A phenylalanine sits on a beta strand of the target, a DUF4258 domain-containing protein from Planctomycetota, in a site that mixes hydrophobic side chains with polar and charged ones.

Target sequence: MPWYEFVWNDEIVNHLAEHGVTQDEFEDVLTNGDPDMAAQSRSSDRLIQFGETAEGRRLACVYEMIDDITVLPTTAYDID

The binder is a nanobody, and it starts as: EVQLVESGGGLVQAGGSLRLSCVASGITIKNLALAWYRQPPGNERDWVATIIKELIEYADSVKGRFTVSRDNAKNTLYLQMNSLEPEDTATYYCWDWNRRIWGQGTLVTVSS

Computed backbone of the complex, before any changes:
């Protein structure tokens, strides 16, 4: 089970809210998402995890890794 | 019934180009989260590229050589492959993240 630390600031929180995505939903997708449901590239600053929230929303969550466990969220898309 | 059908594969010399198509039926591809994957012979399926609205991302091994696009009028996702290498030999699949549906694949063989 991966252990993640999330770096949230007001700018990122507000940006996700414009997409109708909460911090809890984003964290849930990254923590509980199927690793086979990801688009990942070592040379890309942007990593993508696909997943479903507890309420059945399907999201694509975009983030960067600052270090081995530290996540910087950048944006999210509702893909329902 | 929702289906994705790939085509455009074939035999090509190293350094050559191919364009693959993924035609969707039973679903409109506009604004969907779509991807290309490939499975080299005897290996697991590898991610190649993803398109979500305006976001397009590529695997390191294909960045700069492959281009994803979609044509909403034709309900088709494309993969333009340039500067092909023998290591690009694989069956290529399109993938719909929204419904978790694979196409049946199209074989690309790159010879020296």

Every structure here is a computed model, so every binding outcome is a prediction rather than a measurement. Residues are numbered sequentially along each chain, not by an antibody scheme, and all edits are to the binder.

## Trial 1: Glu57Val

The starting design has no reliable pose, so no contacts can be assigned to its CDR2 residue Glu57. Suppose we introduce Glu57Val. What happens to binding?

Predicted binding increases greatly, and this becomes the working design. The nanobody now settles into place, with Val57 against target Ala39 and Ile48. A small hydrocarbon side chain probably suits this nonpolar spot better than a carboxylate, which is costly to pull out of water.

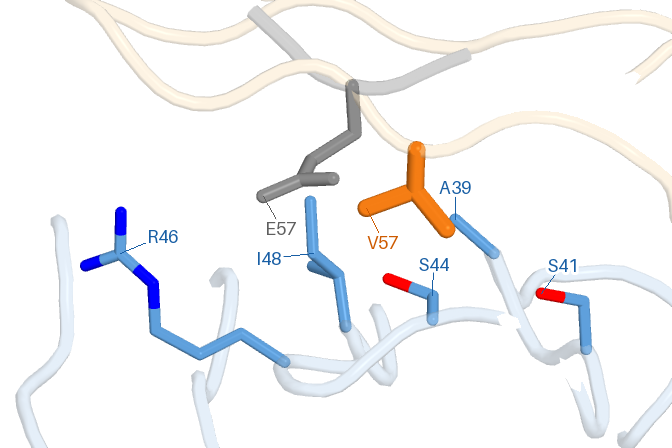
Glu57Val, with the old side chain in gray, the new one in orange, and target Ala39, Ser41, Ser44, Arg46 and Ile48 in blue. Here and below, any dashes link polar atoms that lie close in one sampled model; a bond that most other predictions lack is treated as absent in the text.

## Trial 2: Trp97Tyr

In CDR3, Trp97 rests on target Met37 and Phe50, and its backbone hydrogen-bonds to target Arg58. If Trp97Tyr were built, would it beat the working design?

Most likely, yes: it is predicted to bind better and is carried forward. Tyr97 keeps those contacts, while binder Tyr37 gains a hydrogen bond to the backbone of target Asp36 and binder Trp95 meets target Met37. The smaller ring may let these neighbors draw closer.

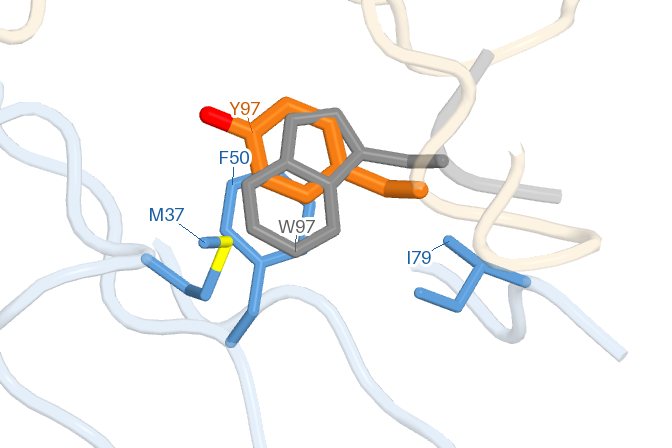
Trp97Tyr beside target Met37, Phe50 and Ile79.

## Trial 3: Lys53Leu and Asn98Leu

Lys53 in CDR2 lies against target Tyr77. Asn98 in CDR3 touches target Ile79 and hydrogen-bonds to its backbone, while its own backbone bonds to target Arg58. Is Lys53Leu with Asn98Leu an improvement?

No, the prediction is a large regression. Leu53 still touches target Tyr77, and Leu98 contacts target Met37, Phe50, Arg58 and Ile79 but makes neither hydrogen bond. The nanobody shifts, gaining some contacts but breaking its Tyr37 hydrogen bond and lifting its Trp47 and Thr50 off target Ala39. That rearrangement may be the cost, though this trial cannot separate the edits.

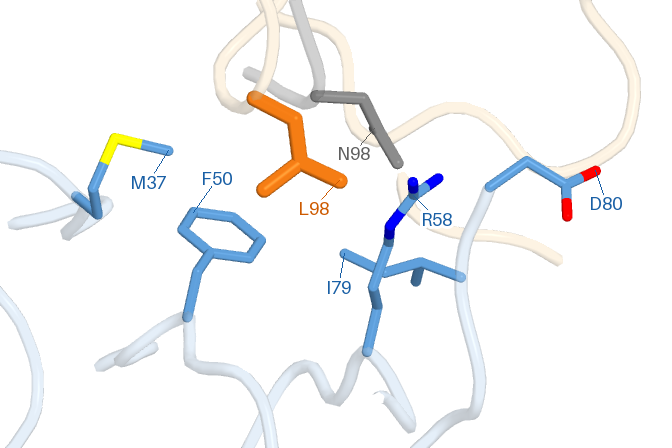
Asn98Leu near target Met37, Phe50, Arg58 and Ile79, with the old binder laid onto the new pose.

## Trial 4: Tyr97Met

Binder Tyr97 presses on target Met37 and Phe50. What happens to binding with Tyr97Met?

Predicted binding falls sharply, and no dependable pose remains. Methionine is hydrophobic, but its flexible chain probably cannot replace a flat, rigid ring here.

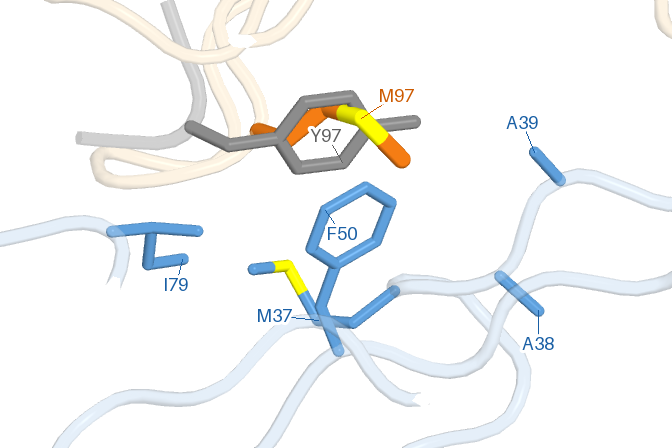
Tyr97Met beside target Met37, Ala39, Phe50 and Ile79.

## Trial 5: Tyr97Arg

Tyr97Arg replaces the same ring, next to target Met37 and Phe50, with a long, positively charged side chain. Would it beat the working design?

Probably not; it is predicted to fall far short. The model cannot place this variant with confidence either, which again suggests that this nonpolar surface prefers an aromatic partner.

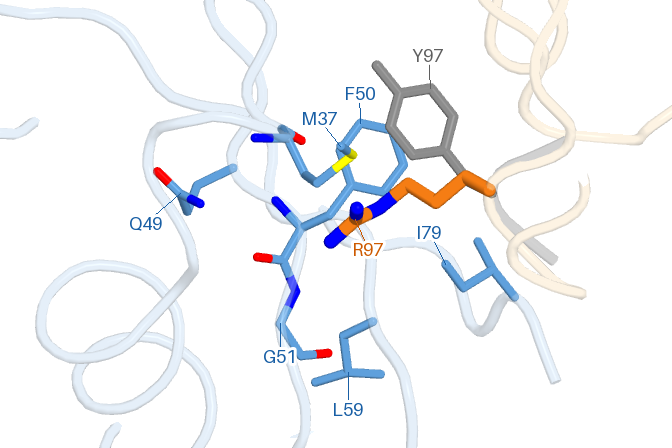
Tyr97Arg laid onto the earlier pose, near target Met37, Phe50, Leu59 and Ile79.

## Trial 6: Tyr97Trp and Arg100Leu

While Tyr97 covers target Met37 and Phe50, its CDR3 neighbor Arg100 forms a salt bridge with target Glu52, close to the like charge of target Arg58. Does Tyr97Trp with Arg100Leu improve binding?

No, modelled binding is far worse, and the pose becomes uncertain. Trp97 gives a defined pose in the design from trial 1, so Arg100Leu appears to add harm, perhaps because leucine offers these charged target residues no polar partner.

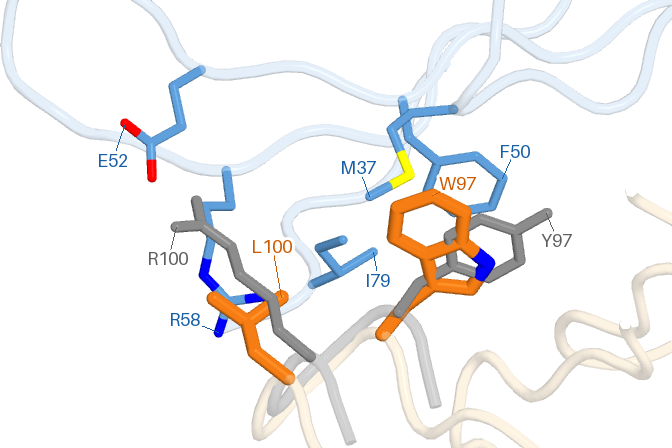
Tyr97Trp and Arg100Leu with target Met37, Phe50, Glu52 and Arg58.

## Trial 7: Ala59Tyr and Asn98Arg

Ala59 in CDR2 only grazes target Ser41, and binder Asn98 hydrogen-bonds to target Arg58 and Ile79. If we introduce Ala59Tyr and Asn98Arg, how does binding respond?

It is predicted to drop steeply. Tyr59 still hardly reaches target Ser41, although binder Asp60 gains a hydrogen bond there. Arg98 keeps the backbone bond to target Arg58 and touches target Ile79 and Asp80, but loses the bond to the Ile79 backbone. That loss may matter, yet either edit could be responsible.

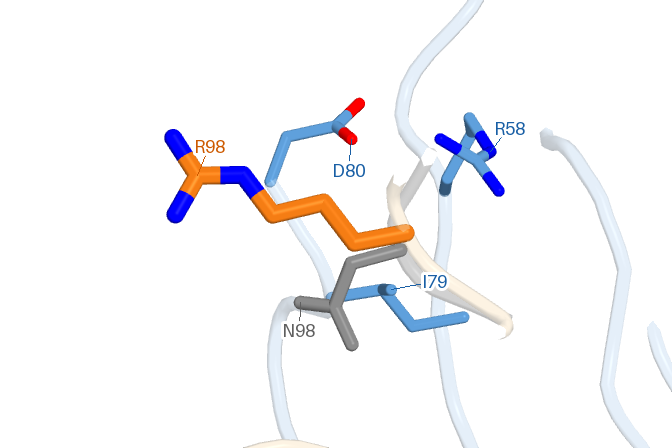
Asn98Arg beside target Arg58, Ile79 and Asp80.

## Trial 8: Arg100Tyr

Binder Arg100 sits near both an opposite charge, target Glu52, and a like one, target Arg58. Would Arg100Tyr outdo the working design?

Probably not; they come out about even in the prediction, so Arg100 stays. Tyr100 lies against target Met37 and Arg58 and hydrogen-bonds to the latter. These contacts, plus relief from repulsion, plausibly offset the lost salt bridge.

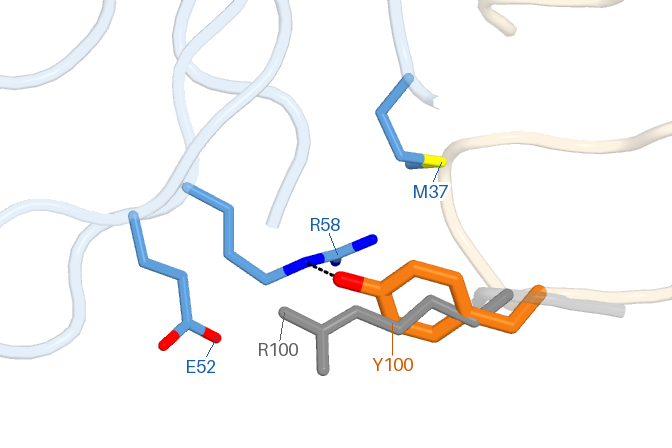
Arg100Tyr with target Met37, Glu52 and Arg58.

## Trial 9: Ala33Lys

In CDR1, Ala33 sits against target Phe50. Does Ala33Lys represent an improvement?

No, it is a large predicted regression, with no trustworthy pose. A space that fits a methyl group likely cannot hold a long, charged side chain.

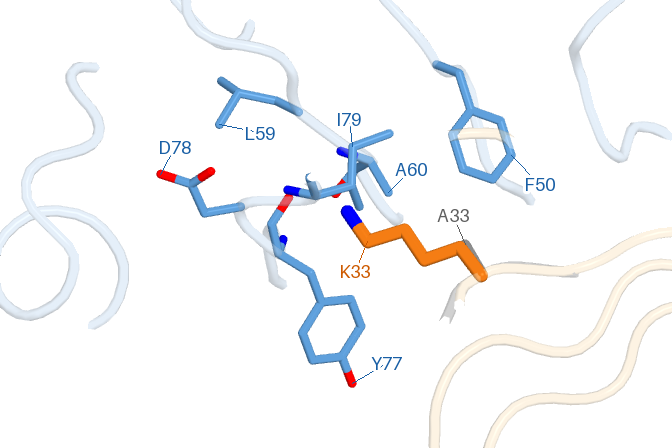
Ala33Lys laid onto the earlier pose, near target Phe50, Ala60, Tyr77 and Ile79.

## Trial 10: Asn98Tyr

Binder Asn98 links target Arg58 and the Ile79 backbone through hydrogen bonds. What does Asn98Tyr do to binding?

Computed binding decreases. Tyr98 contacts target Met37, Phe50, Arg58 and Ile79, and bonds instead to the backbones of target Gly51 and Leu59. The nanobody moves, bringing its Asn31 to target Asp80 while its Tyr37, Trp47 and Thr50 give up the same contacts as in trial 3. The new contacts apparently do not repay the old.

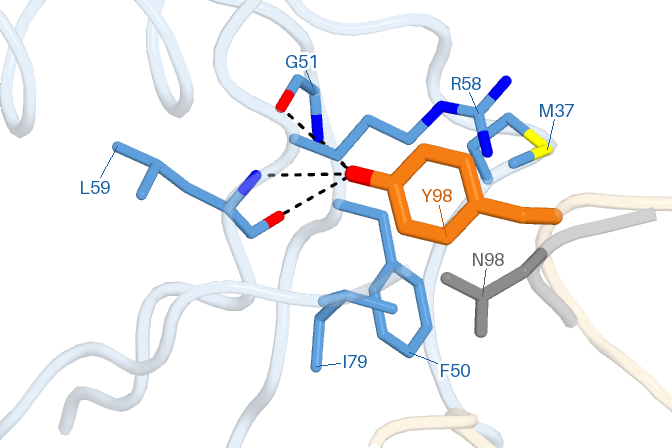
Asn98Tyr near target Met37, Phe50, Gly51, Arg58 and Leu59, with the old binder laid onto the new pose.

## Trial 11: Asn98Met

Asn98Met puts a flexible, nonpolar side chain at the position bonded to target Arg58 and Ile79. Would this variant beat the working design?

Probably not; it is expected to fall short. Met98 touches target Met37, Phe50, Arg58 and Ile79, and the pose slides much as it does with tyrosine. Every replacement tried here loses the hydrogen bond to the backbone of target Ile79, suggesting that this bond is worth more than extra packing.

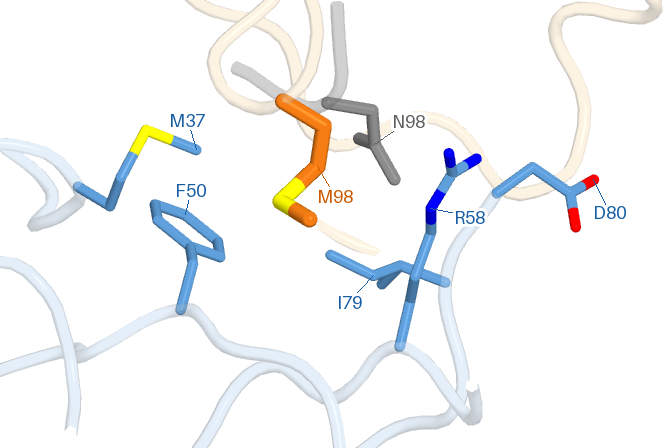
Asn98Met near target Met37, Phe50, Arg58 and Ile79, with the old binder laid onto the new pose.

## Trial 12: Val57Trp and Ala59Leu

Binder Val57 nestles against target Ala39 and Ile48, while binder Ala59 just brushes target Ser41. Is Val57Trp with Ala59Leu an improvement?

No, predicted binding is much weaker, and no clear pose emerges. Tryptophan may overfill the space that valine occupies, but both side chains grow, so neither can be singled out.

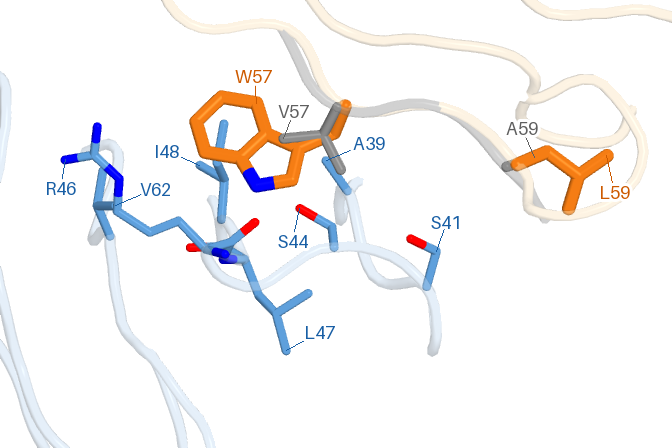
Val57Trp and Ala59Leu laid onto the earlier pose, near target Ala39, Ser41, Arg46 and Ile48.

## Trial 13: Lys53Pro

Binder Lys53 leans on target Tyr77. Suppose we introduce Lys53Pro. What happens to binding?

Predicted binding stays about level, and Lys53 is retained. Pro53 scarcely reaches target Tyr77. Meanwhile binder Ile52 gains contact with target Ile48, and binder Leu55 loses contact with target Val62. These changes may cancel, and the lysine's charge seems dispensable.

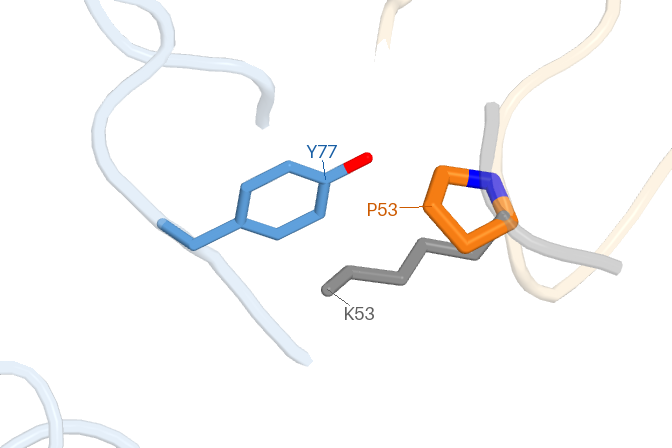
Lys53Pro beside target Tyr77.

## Trial 14: Leu55Gly

Leu55 in CDR2 lies across target Arg46, Ile48 and Val62. If Leu55Gly were built, would it bind better than the working design?

Probably not; the prediction puts it far behind, without a settled pose. Glycine removes the side chain and loosens the loop, and either effect could undermine CDR2's hold.

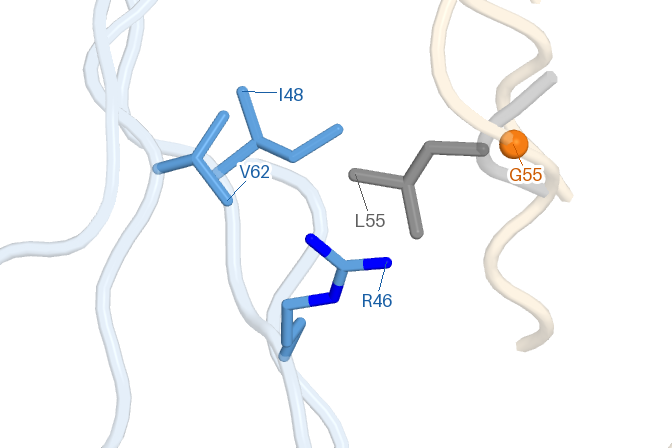
Leu55Gly laid onto the earlier pose, near target Arg46, Ile48 and Val62.

## Trial 15: Ala33Lys and Val57Asp

Binder Ala33 meets target Phe50, and binder Val57 meets target Ala39 and Ile48. Do Ala33Lys and Val57Asp together improve binding?

No, they bring a large computed regression and an unresolved pose. Ala33Lys does that alone, so the aspartate's share is unknown, although trial 1 suggests that a negative charge suits position 57 poorly.

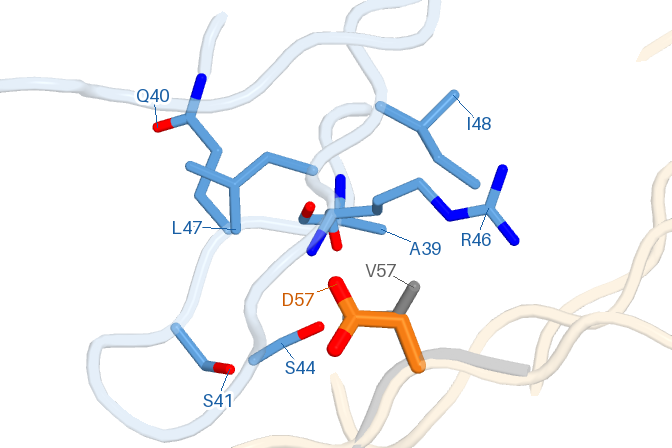
Val57Asp laid onto the earlier pose, near target Ala39, Ser41, Arg46 and Ile48.

## Trial 16: Ile52Trp

Ile52 in CDR2 touches target Tyr77. How does binding change with Ile52Trp?

Modelled binding decreases greatly, and the nanobody finds no convincing placement. The double ring is probably too bulky to fit against the target's strands.

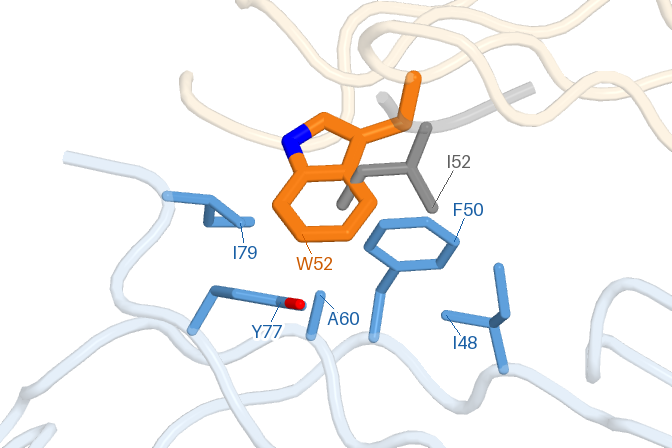
Ile52Trp with target Ile48, Phe50, Ala60, Tyr77 and Ile79.

## Trial 17: Ile52Leu and Lys53Phe

Binder Ile52 and Lys53 both rest on target Tyr77. Would a variant with Ile52Leu and Lys53Phe beat the working design?

Most likely, yes: predicted binding improves, and both edits are kept. Leu52 reaches target Ile48 and Ala60 as well as Tyr77, and Phe53 lies against that same tyrosine. Leucine's branching may fit the strands better, and phenylalanine may add favorable ring contact, but neither edit is tested alone.

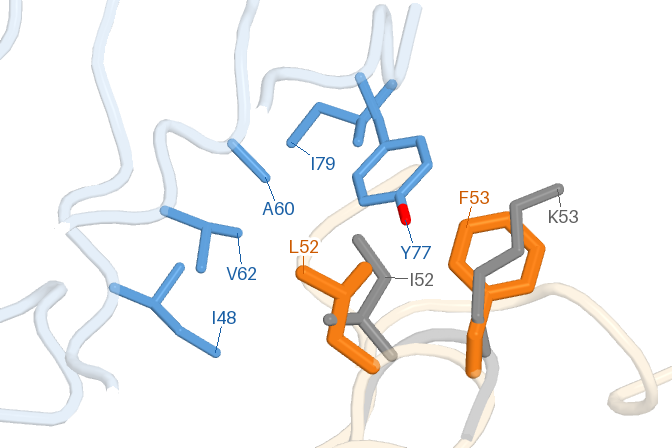
Ile52Leu and Lys53Phe with target Ile48, Ala60, Val62 and Tyr77.

## What this target wants

The best design overall carries Ile52Leu, Lys53Phe, Glu57Val and Trp97Tyr. It has a confidently modelled interface and is predicted to bind far better than the start.

Its sequence is: EVQLVESGGGLVQAGGSLRLSCVASGITIKNLALAWYRQPPGNERDWVATILFELIVYADSVKGRFTVSRDNAKNTLYLQMNSLEPEDTATYYCWDYNRRIWGQGTLVTVSS

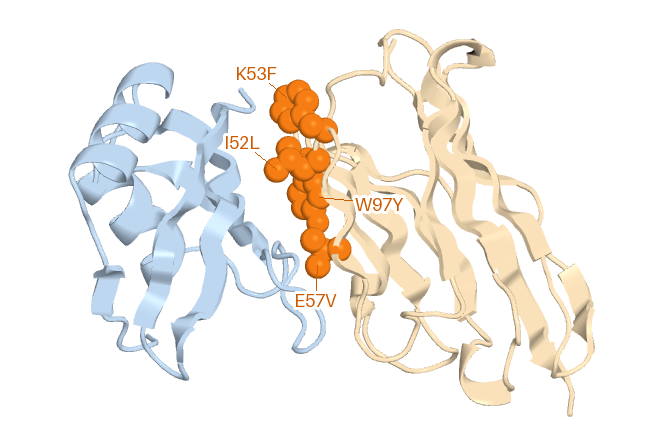
The final complex, with the target in pale blue, the binder in pale orange and the side chains that differ from the start as orange spheres.

The predictions favor a binder that covers the target's hydrophobic face with closely sized side chains. In CDR2, that means Leu52, Leu55 and Val57 gathered around target Ile48. Binder position 53 is more tolerant, with phenylalanine against target Tyr77 in the best design. Target Phe50 is best served by a small Ala33 and an aromatic residue at 97, preferably tyrosine, which also covers target Met37.

Polar contacts surround this core. The models favor binder Asn98 for its bonds to target Arg58 and Ile79, and accept arginine or tyrosine, both able to make polar contacts, at 100. Framework residues Tyr37, Asp60 and Lys63 hydrogen-bond to the target loop running from Asp36 to Ser43, though no edit tests them.

The predictions argue against lysine at binder position 33, negative charge at 57, tryptophan's bulk at 52, glycine at 55, losing the ring at 97, and trading Asn98's hydrogen bonds for more packing.